# Designing a minibinder against a Verrucomicrobiota nucleotidyltransferase

The target was a nucleotidyltransferase from Verrucomicrobiota, possibly a single domain of a larger protein.

Target sequence: MKNKHTILQIIRGIEPEIRDFGVANLWMFGSAARDETIIHDVDFLVEFVDRPSFMAFMNLKFFLEEKIGMPVDLFTKQSCPDRFMRRIKSDLLHVA

The starting design was a helical minibinder of 86 residues.

Starting sequence: MSEQERRYQRIAEVHIEELRREVSDPEALERGEEIARAIAKMLDRRRLRAARRVLESRKRFMRAQGLLTPSMRAVFRILLDLIEAL

Predicted complex (target, then binder):
């Protein structure tokens, strides 16, 4: 299990690879972004440059899980309704 | 092409034909076909299990948000059936 600081360092080190998946922006939210004492999953909001293929989406999820060593929940910004976005807005931390 | 690859492709084509029959929204149909073809290329159980979990989670999310249209419900059903058949 890792904390917020360690997760952010990992992301910084893999930013070029993240861009290679066609990612325009990546935000962390939820317990990891709030730096809670116990973090089981890492929640990301992703904005792709163009709508990704399902394979591209799955490959990004697998890549992040491999590098972070923790389960990752990945949400595309394009598929999130306004009320969900409002709910997570205070948690959003731009990480790439 | 391996026997497994040919089998996966045949099964995926059956489900793509079902998508074409059942899904009226053109954008949902296009997306469903693309996902079906991606699933057919996942030639290991770990990736197929993860894809099932992602699709189930996305369906639940769309339902909770009031976004689960009849077309999207059919897409999820047929794609989950495809994973089960592999």
């Amino acid at each position: 299990m890792k904390n917020k600081h360690t997760i952010l360092q990992i992301i910084r080190g893999i930013e070029p690879e993240i861009r290679d998946f066609g990612v325009a922006n990546l935000w962390m939210f939820g317990s990891a972004a709030r730096d809670e004492t116990i973090i089981h999953d890492v929640d990301f909001l992703v904005e792709f440059v163009d709508r990704p293929s399902f394979m591209a989406f799955m490959n990004l999820k697998f890549f992040l899980e491999e590098k972070i060593g923790m389960p990752v929940d990945l949400f595309t910004k394009q598929s999130c309704p306004d009320r969900f976005m409002r709910r997570i807005k205070s948690d959003l931390l731009h990480v790439a | 092409m391996s026997e497994q690859e040919r089998r996966y492709q045949r099964i995926a084509e059956v489900h793509i034909e079902e998508l074409r029959r059942e899904v009226s929204d053109p954008e949902a149909l296009e997306r469903g076909e693309e996902i079906a073809r991606a699933i057919a290329k996942m030639l290991d159980r770990r990736r197929l299990r993860a894809a099932r979990r992602v699709l189930e989670s996305r369906k639940r999310f769309m339902r909770a948000q009031g976004l689960l249209t009849p077309s999207m419900r059919a897409v999820f059903r047929i794609l989950l059936d495809l994973i089960e058949a592999l």

The site centered on a target helix bearing F54, M55, F57, M58, K61, F62 and E65, preceded by a loop containing R51 and S53. A second target patch included F75, S79, C80, P81 and F84. The binder faced the site with its second and third helices. From here on, target residues are labelled as such, and all others belong to the binder.

Every structure and binding outcome here was predicted by computer, and none was measured. Each candidate was made from the baseline, the best design up to that point, and replaced it only if it ranked higher.

## E30N+A38M+R46Y

Once E30N+A38M+R46Y was introduced, the predicted interaction weakened sharply, and the binder could no longer be placed reliably. E30 had made no lasting contact and R46 had only grazed target F62, but A38 had sat against target F54 and M55. Methionine may have been too long for that space, although the three edits could not be judged separately.

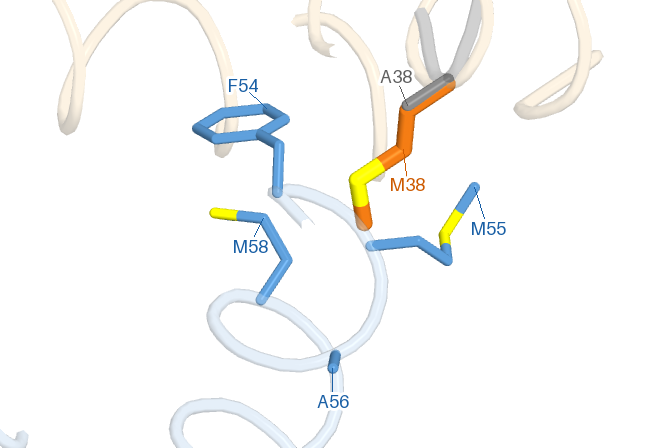
A38M laid onto the earlier pose near target F54, M55 and M58, with the old side chain gray, the new one orange and target residues blue. In every panel, a dashed line is a polar contact in that particular model; a bond that most other predictions lack is treated as absent in the text.

## E34M+I39T+F61Y

The E34M+I39T+F61Y variant was predicted to bind far worse, with no dependable docked structure. E34 had hydrogen-bonded to the backbone of target F54, which a methionine side chain is poorly equipped to do. F61 had nestled among target F75, P81 and F84, where tyrosine would bring a hydroxyl into nonpolar surroundings. Either edit could have mattered, as could the change at I39, on the fringe of target F54.

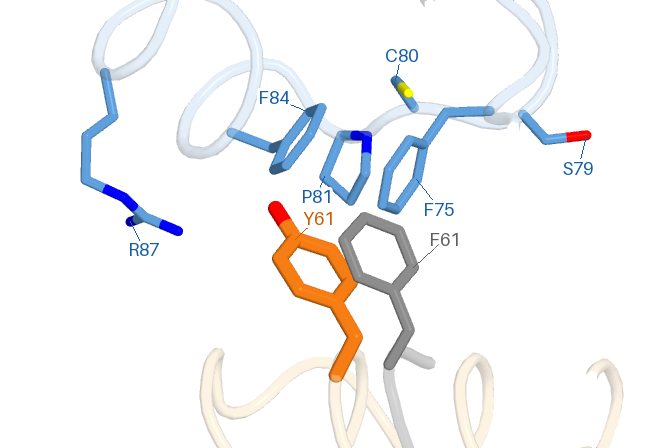
F61Y beside target F75, P81 and F84.

## R31H+A51L

Under R31H+A51L, predicted affinity moved steeply downward. R31 had lain near the like-charged target R51 and hydrogen-bonded to the backbone of target P52, whereas histidine only brushed target R51. L51 kept alanine's contact with target F54 and reached target M58, but M42, V54 and L55 all lost touch with target F54. The larger leucine may have pried the surrounding residues off that ring.

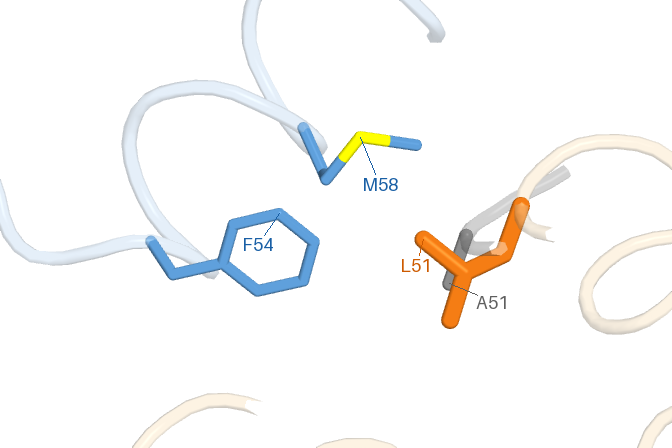
A51L beside target F54 and M58.

## E34Q+I35V+I39L

For E34Q+I35V+I39L, predicted affinity fell relative to the baseline. Q34 still rested against target S53 but lacked the hydrogen bond to the backbone of target F54. V35 kept its contact with target F54 and L39 remained marginal, while V54 lost that ring. The missing hydrogen bond was a plausible cause, though this candidate alone could not establish it.

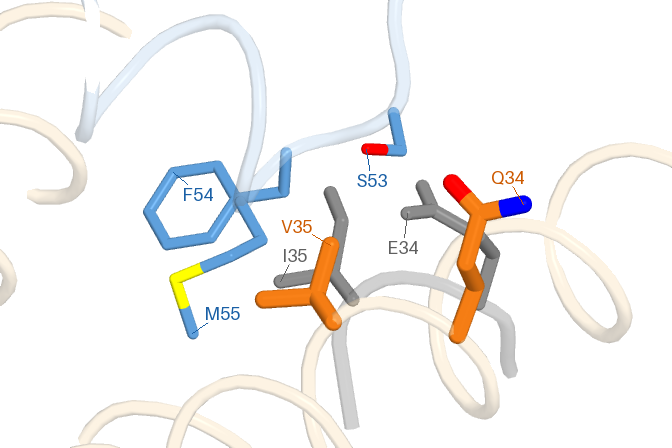
E34Q and I35V near target S53, F54 and M55.

## R31V+V54T

Relative to the baseline, R31V+V54T weakened the modelled association. Valine at 31 gave up the hydrogen bond to target P52 and made no lasting contact. V54 had touched target F54, M58 and K61, but threonine kept only target M58, and A38, A51 and L55 also came away from target F54. Threonine replaces one of valine's methyl groups with a hydroxyl, which probably suited this greasy surface poorly.

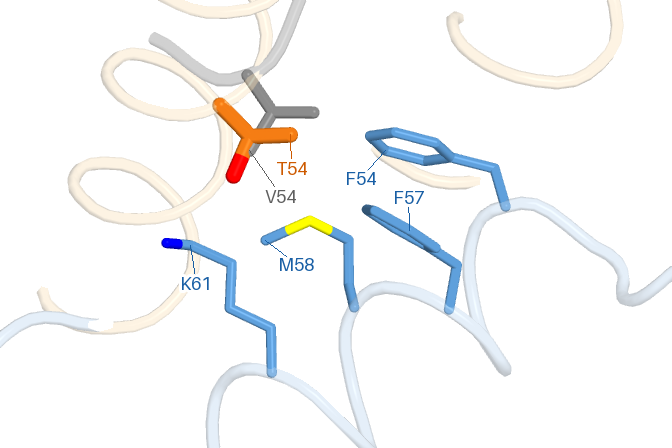
V54T among target F54, F57, M58 and K61.

## R47M

The calculations indicated that R47M was roughly neutral toward complex formation, so it was not kept. Methionine preserved arginine's contact with target F62 and added one with target M55. The positive charge therefore seemed dispensable, and the extra nonpolar contact brought no evident benefit.

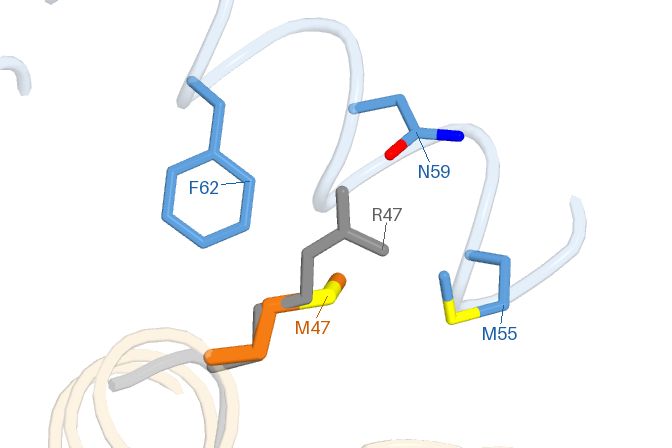
R47M beside target M55, N59 and F62.

## I35Y

With I35Y in place, the predicted interaction weakened. Tyrosine touched target F54 as isoleucine had, and R58 gained contacts with target F54 and F57. These contacts did not explain the decline, although a large, flat ring may have fitted less well than compact isoleucine.

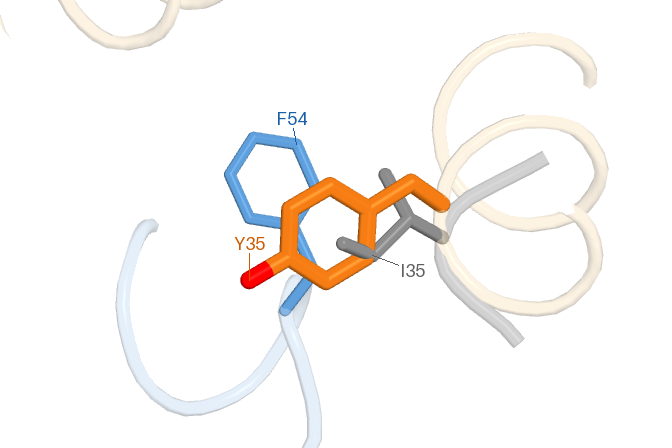
I35Y beside target F54.

## E34Q

The E34Q variant was expected to bind the target worse. Tested alone, glutamine again stayed against target S53 and lost the hydrogen bond to the backbone of target F54. Backbone NH groups at the start of a helix often lack partners and favor a negatively charged acceptor. That would explain why a neutral amide of nearly the same size was a poor substitute.

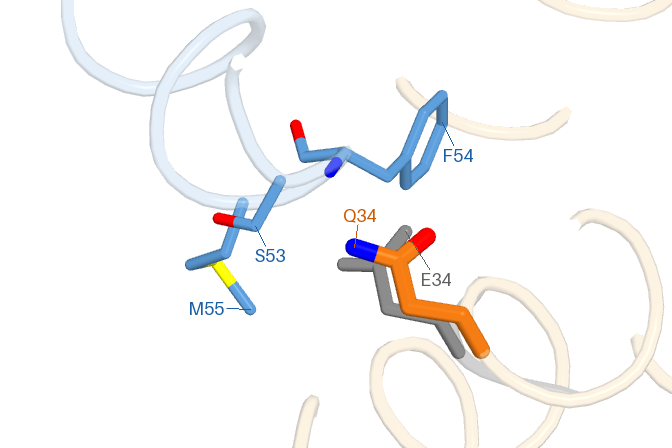
E34Q near target S53, F54 and M55.

## I35L

Under I35L, computed affinity dropped a long way, and no trustworthy arrangement of the complex emerged. Isoleucine had lain against target F54. Leucine has the same atoms but branches one carbon farther from the backbone. Together with I35Y, this suggested that the position needed a particular shape as well as hydrophobicity.

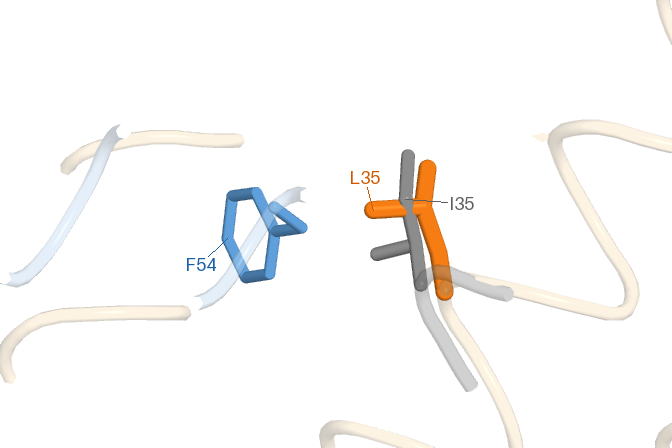
I35L beside target F54.

## R46Y+A50F+A64L

For R46Y+A50F+A64L, predicted affinity fell far below the baseline, and the binder's placement became uncertain. R46 had skimmed target F62, A50 had sat against that ring, and the backbone of A64 had hydrogen-bonded to target R83. Enlarging two alanines close to the target may have caused crowding, but no single edit could be blamed.

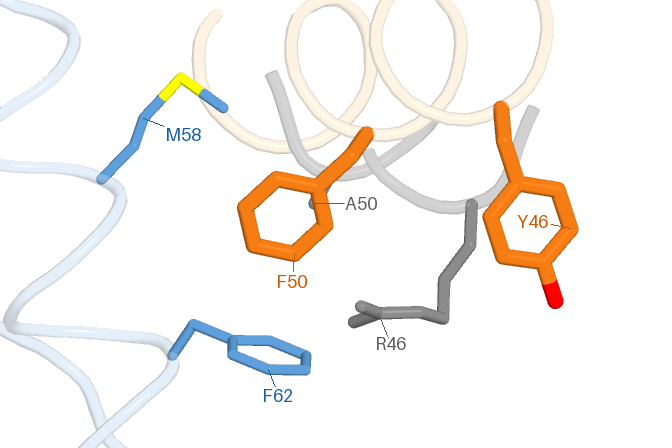
A50F and R46Y near target M58 and F62.

## R46K+R47K

Relative to the baseline, R46K+R47K strengthened the predicted association, and this candidate became the new baseline. K47 kept the contact with target F62, K46 lost arginine's faint one, and V54 came away from target F54. Both edits conserved positive charge, and the contacts offered no explanation for the gain.

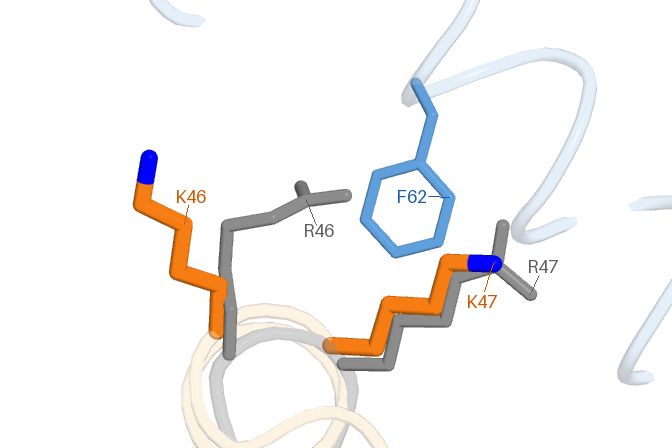
R46K and R47K near target F62.

## A38R+M42I

The calculations indicated that A38R+M42I strongly disfavored complex formation, leaving no credible binding geometry. A38 had touched target F54 and M55, and M42 had covered both of these along with target M58. Arginine would push a long, charged side chain into this nonpolar cluster, while isoleucine lacks methionine's reach and flexibility. Either could have spoiled the fit.

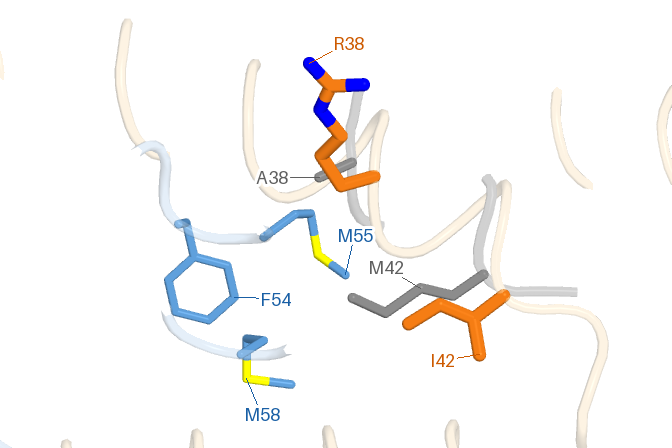
A38R and M42I beside target F54, M55 and M58.

## E34D

Once E34D was introduced, the predicted interaction strengthened, and the edit joined K46 and K47 in the baseline. Aspartate kept both the contact with target S53 and the hydrogen bond to the backbone of target F54, and V54 regained that residue's ring. Read alongside E34Q, this pointed to the carboxylate as the useful feature. The shorter side chain may have held it in place with less freedom to lose, or let the helices settle closer.

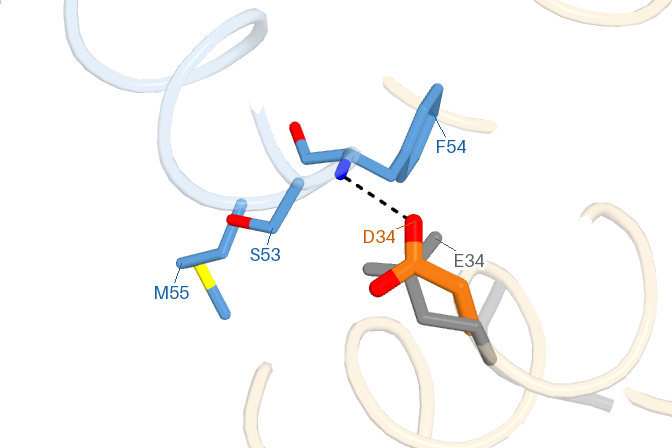
E34D near target S53, F54 and M55.

## L55R

The L55R variant was predicted to bind much worse, and the model could not settle on a docked position. Leucine had formed part of the nonpolar wall around target F54. Arginine there would probably have had to bury its charge or turn away and leave a gap.

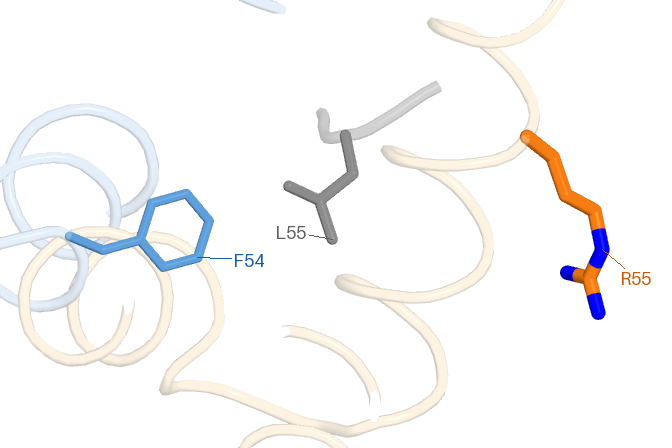
L55R laid onto the earlier pose beside target F54.

## L55G

Under L55G, predicted affinity moved sharply downward. With no side chain, position 55 lost its hold on target F54, and M42 also lost target M58. Glycine tends to destabilize helices as well. Since both a charged replacement and removal of the side chain fared badly, leucine's nonpolar bulk appeared to be what mattered.

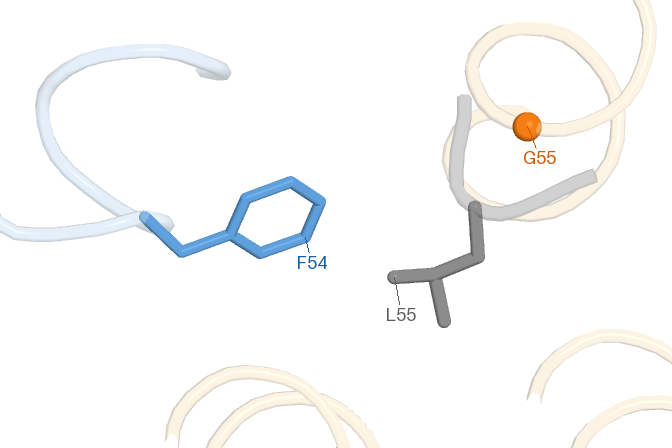
L55G beside target F54.

## D34L+I35V+R58V

For D34L+I35V+R58V, computed affinity fell steeply, with no reliable model of the complex. Leucine could not supply the hydrogen bond from D34 to the backbone of target F54. Valine shortened I35 beside that same residue, and R58 had only grazed target F54 and F57. Losing the carboxylate was a likely contributor, given E34Q, but was not isolated here.

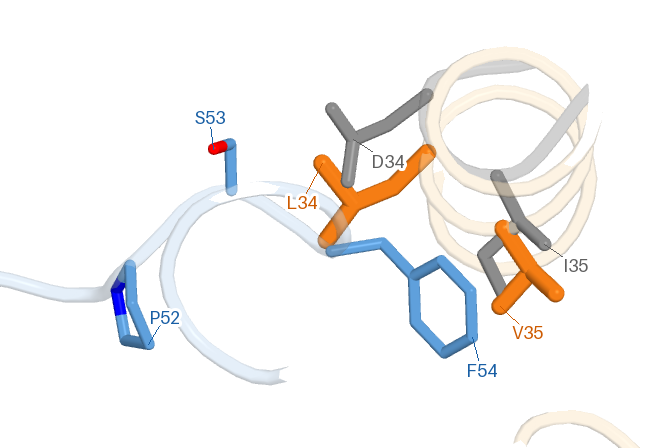
D34L and I35V laid onto the earlier pose near target P52, S53 and F54.

## K46Y+Q65R+L67E

Relative to the baseline, K46Y+Q65R+L67E strengthened the modelled association, and all three edits were carried forward. Where K46 had made no lasting contact, tyrosine lay against target F62 and E65 and hydrogen-bonded to the latter. R65 kept glutamine's contact with target P81 and also reached target S79, hydrogen-bonding to its backbone. E67 gave up leucine's contact with target P81.

Elsewhere, V54 exchanged target K61 for target F57, R58 settled against target F54, and F61 reached target C80. The gain plausibly came from new anchors at both ends of the third helix, though the credit could not be divided. Y46 had also appeared in two candidates that ranked far lower, a reminder that a group's result need not describe each member.

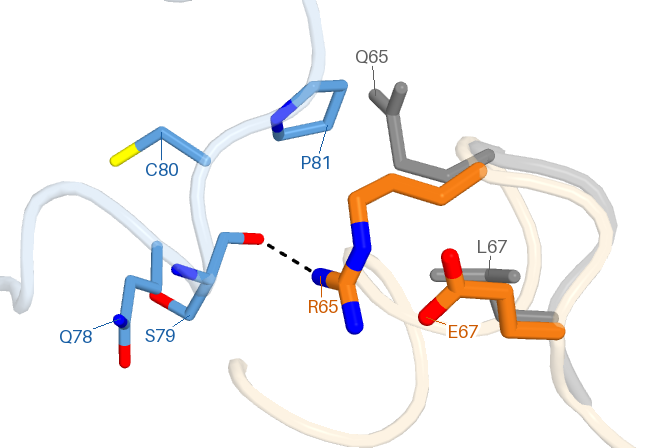
Q65R and L67E near target S79, C80 and P81, with the old binder laid onto the new pose.

## R31E+A38F

The calculations indicated that R31E+A38F heavily disfavored complex formation. Glutamate removed the like-charge pairing with target R51 but formed no lasting contact of its own. F38 extended beyond target F54 and M55 to target M58 and N59, and the binder shifted. D34 lost target S53 and its hydrogen bond to target F54, while M42 slid from target F54 toward target F62. The bulky ring probably gained its contacts by displacing more valuable ones.

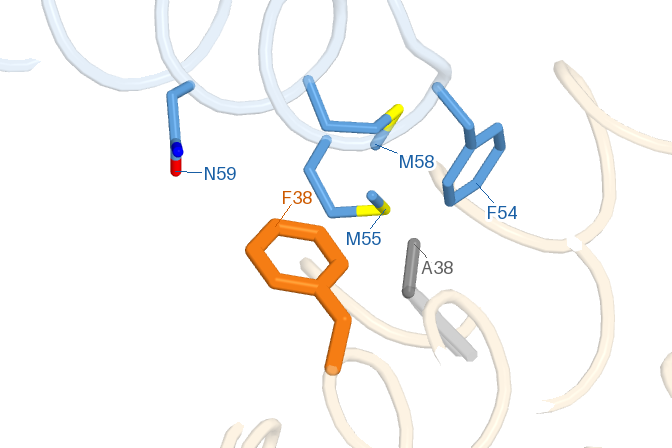
A38F among target F54, M55, M58 and N59.

## R31Y+A51V

With R31Y+A51V, the predicted interaction persisted essentially unaltered, and the baseline stayed. Tyrosine removed the positive charge near target R51 without gaining a stable contact. V51 touched target F54 and M58, but M42 and L55 lost target F54, and M42 picked up target F62. This resembled the disturbance seen with L51, and valine's smaller size may have made it tolerable, although the partner edit at 31 also differed.

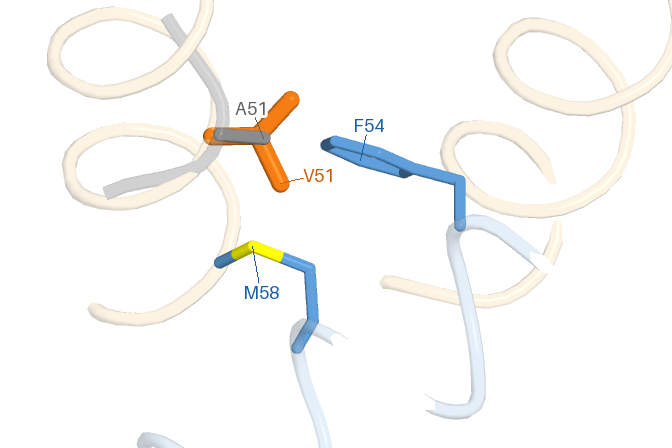
A51V beside target F54 and M58.

## The final design

The best design overall carried E34D+R46Y+R47K+Q65R+L67E relative to the start. It ranked far above the starting design in predicted binding, and its interface was modelled with confidence.

Final sequence: MSEQERRYQRIAEVHIEELRREVSDPEALERGEDIARAIAKMLDRYKLRAARRVLESRKRFMRARGELTPSMRAVFRILLDLIEAL

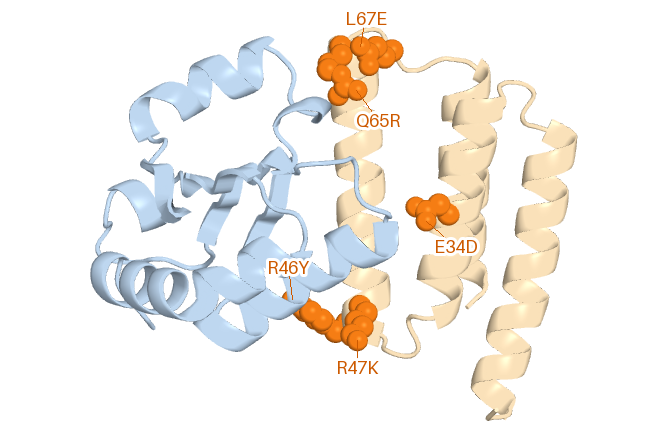
The final complex, with the target pale blue, the binder pale orange and side chains that differ from the start as orange spheres.

## What this target wanted from a binder

The predictions favored a close-fitting nonpolar pocket around target F54 and its neighbors M55 and M58, built from the binder's I35, A38, M42, A51, V54 and L55. Single edits supported isoleucine at 35 and leucine at 55. Evidence from combined edits favored keeping 38 small, 51 no larger than valine and 54 nonpolar. Beside the pocket, position 34 did best with a carboxylate hydrogen-bonded to the backbone of target F54, preferably from aspartate.

Farther out, the favored design placed Y46, K47 and a small A50 against target F62, with the tyrosine also hydrogen-bonding to target E65. At the second patch, F61 lay among target F75, P81 and F84, while R65 reached the backbone of target S79. These preferences were less certain, because only position 47 was varied alone, and it tolerated methionine.

The predictions argued against crowding the pocket, placing charged or polar groups within it, hollowing it out or removing the acid at 34. No candidate that relieved the like-charge pairing at R31 improved, though that position was never edited alone. Added contacts were no guarantee of better predicted binding, particularly when they came at the expense of the fit around target F54.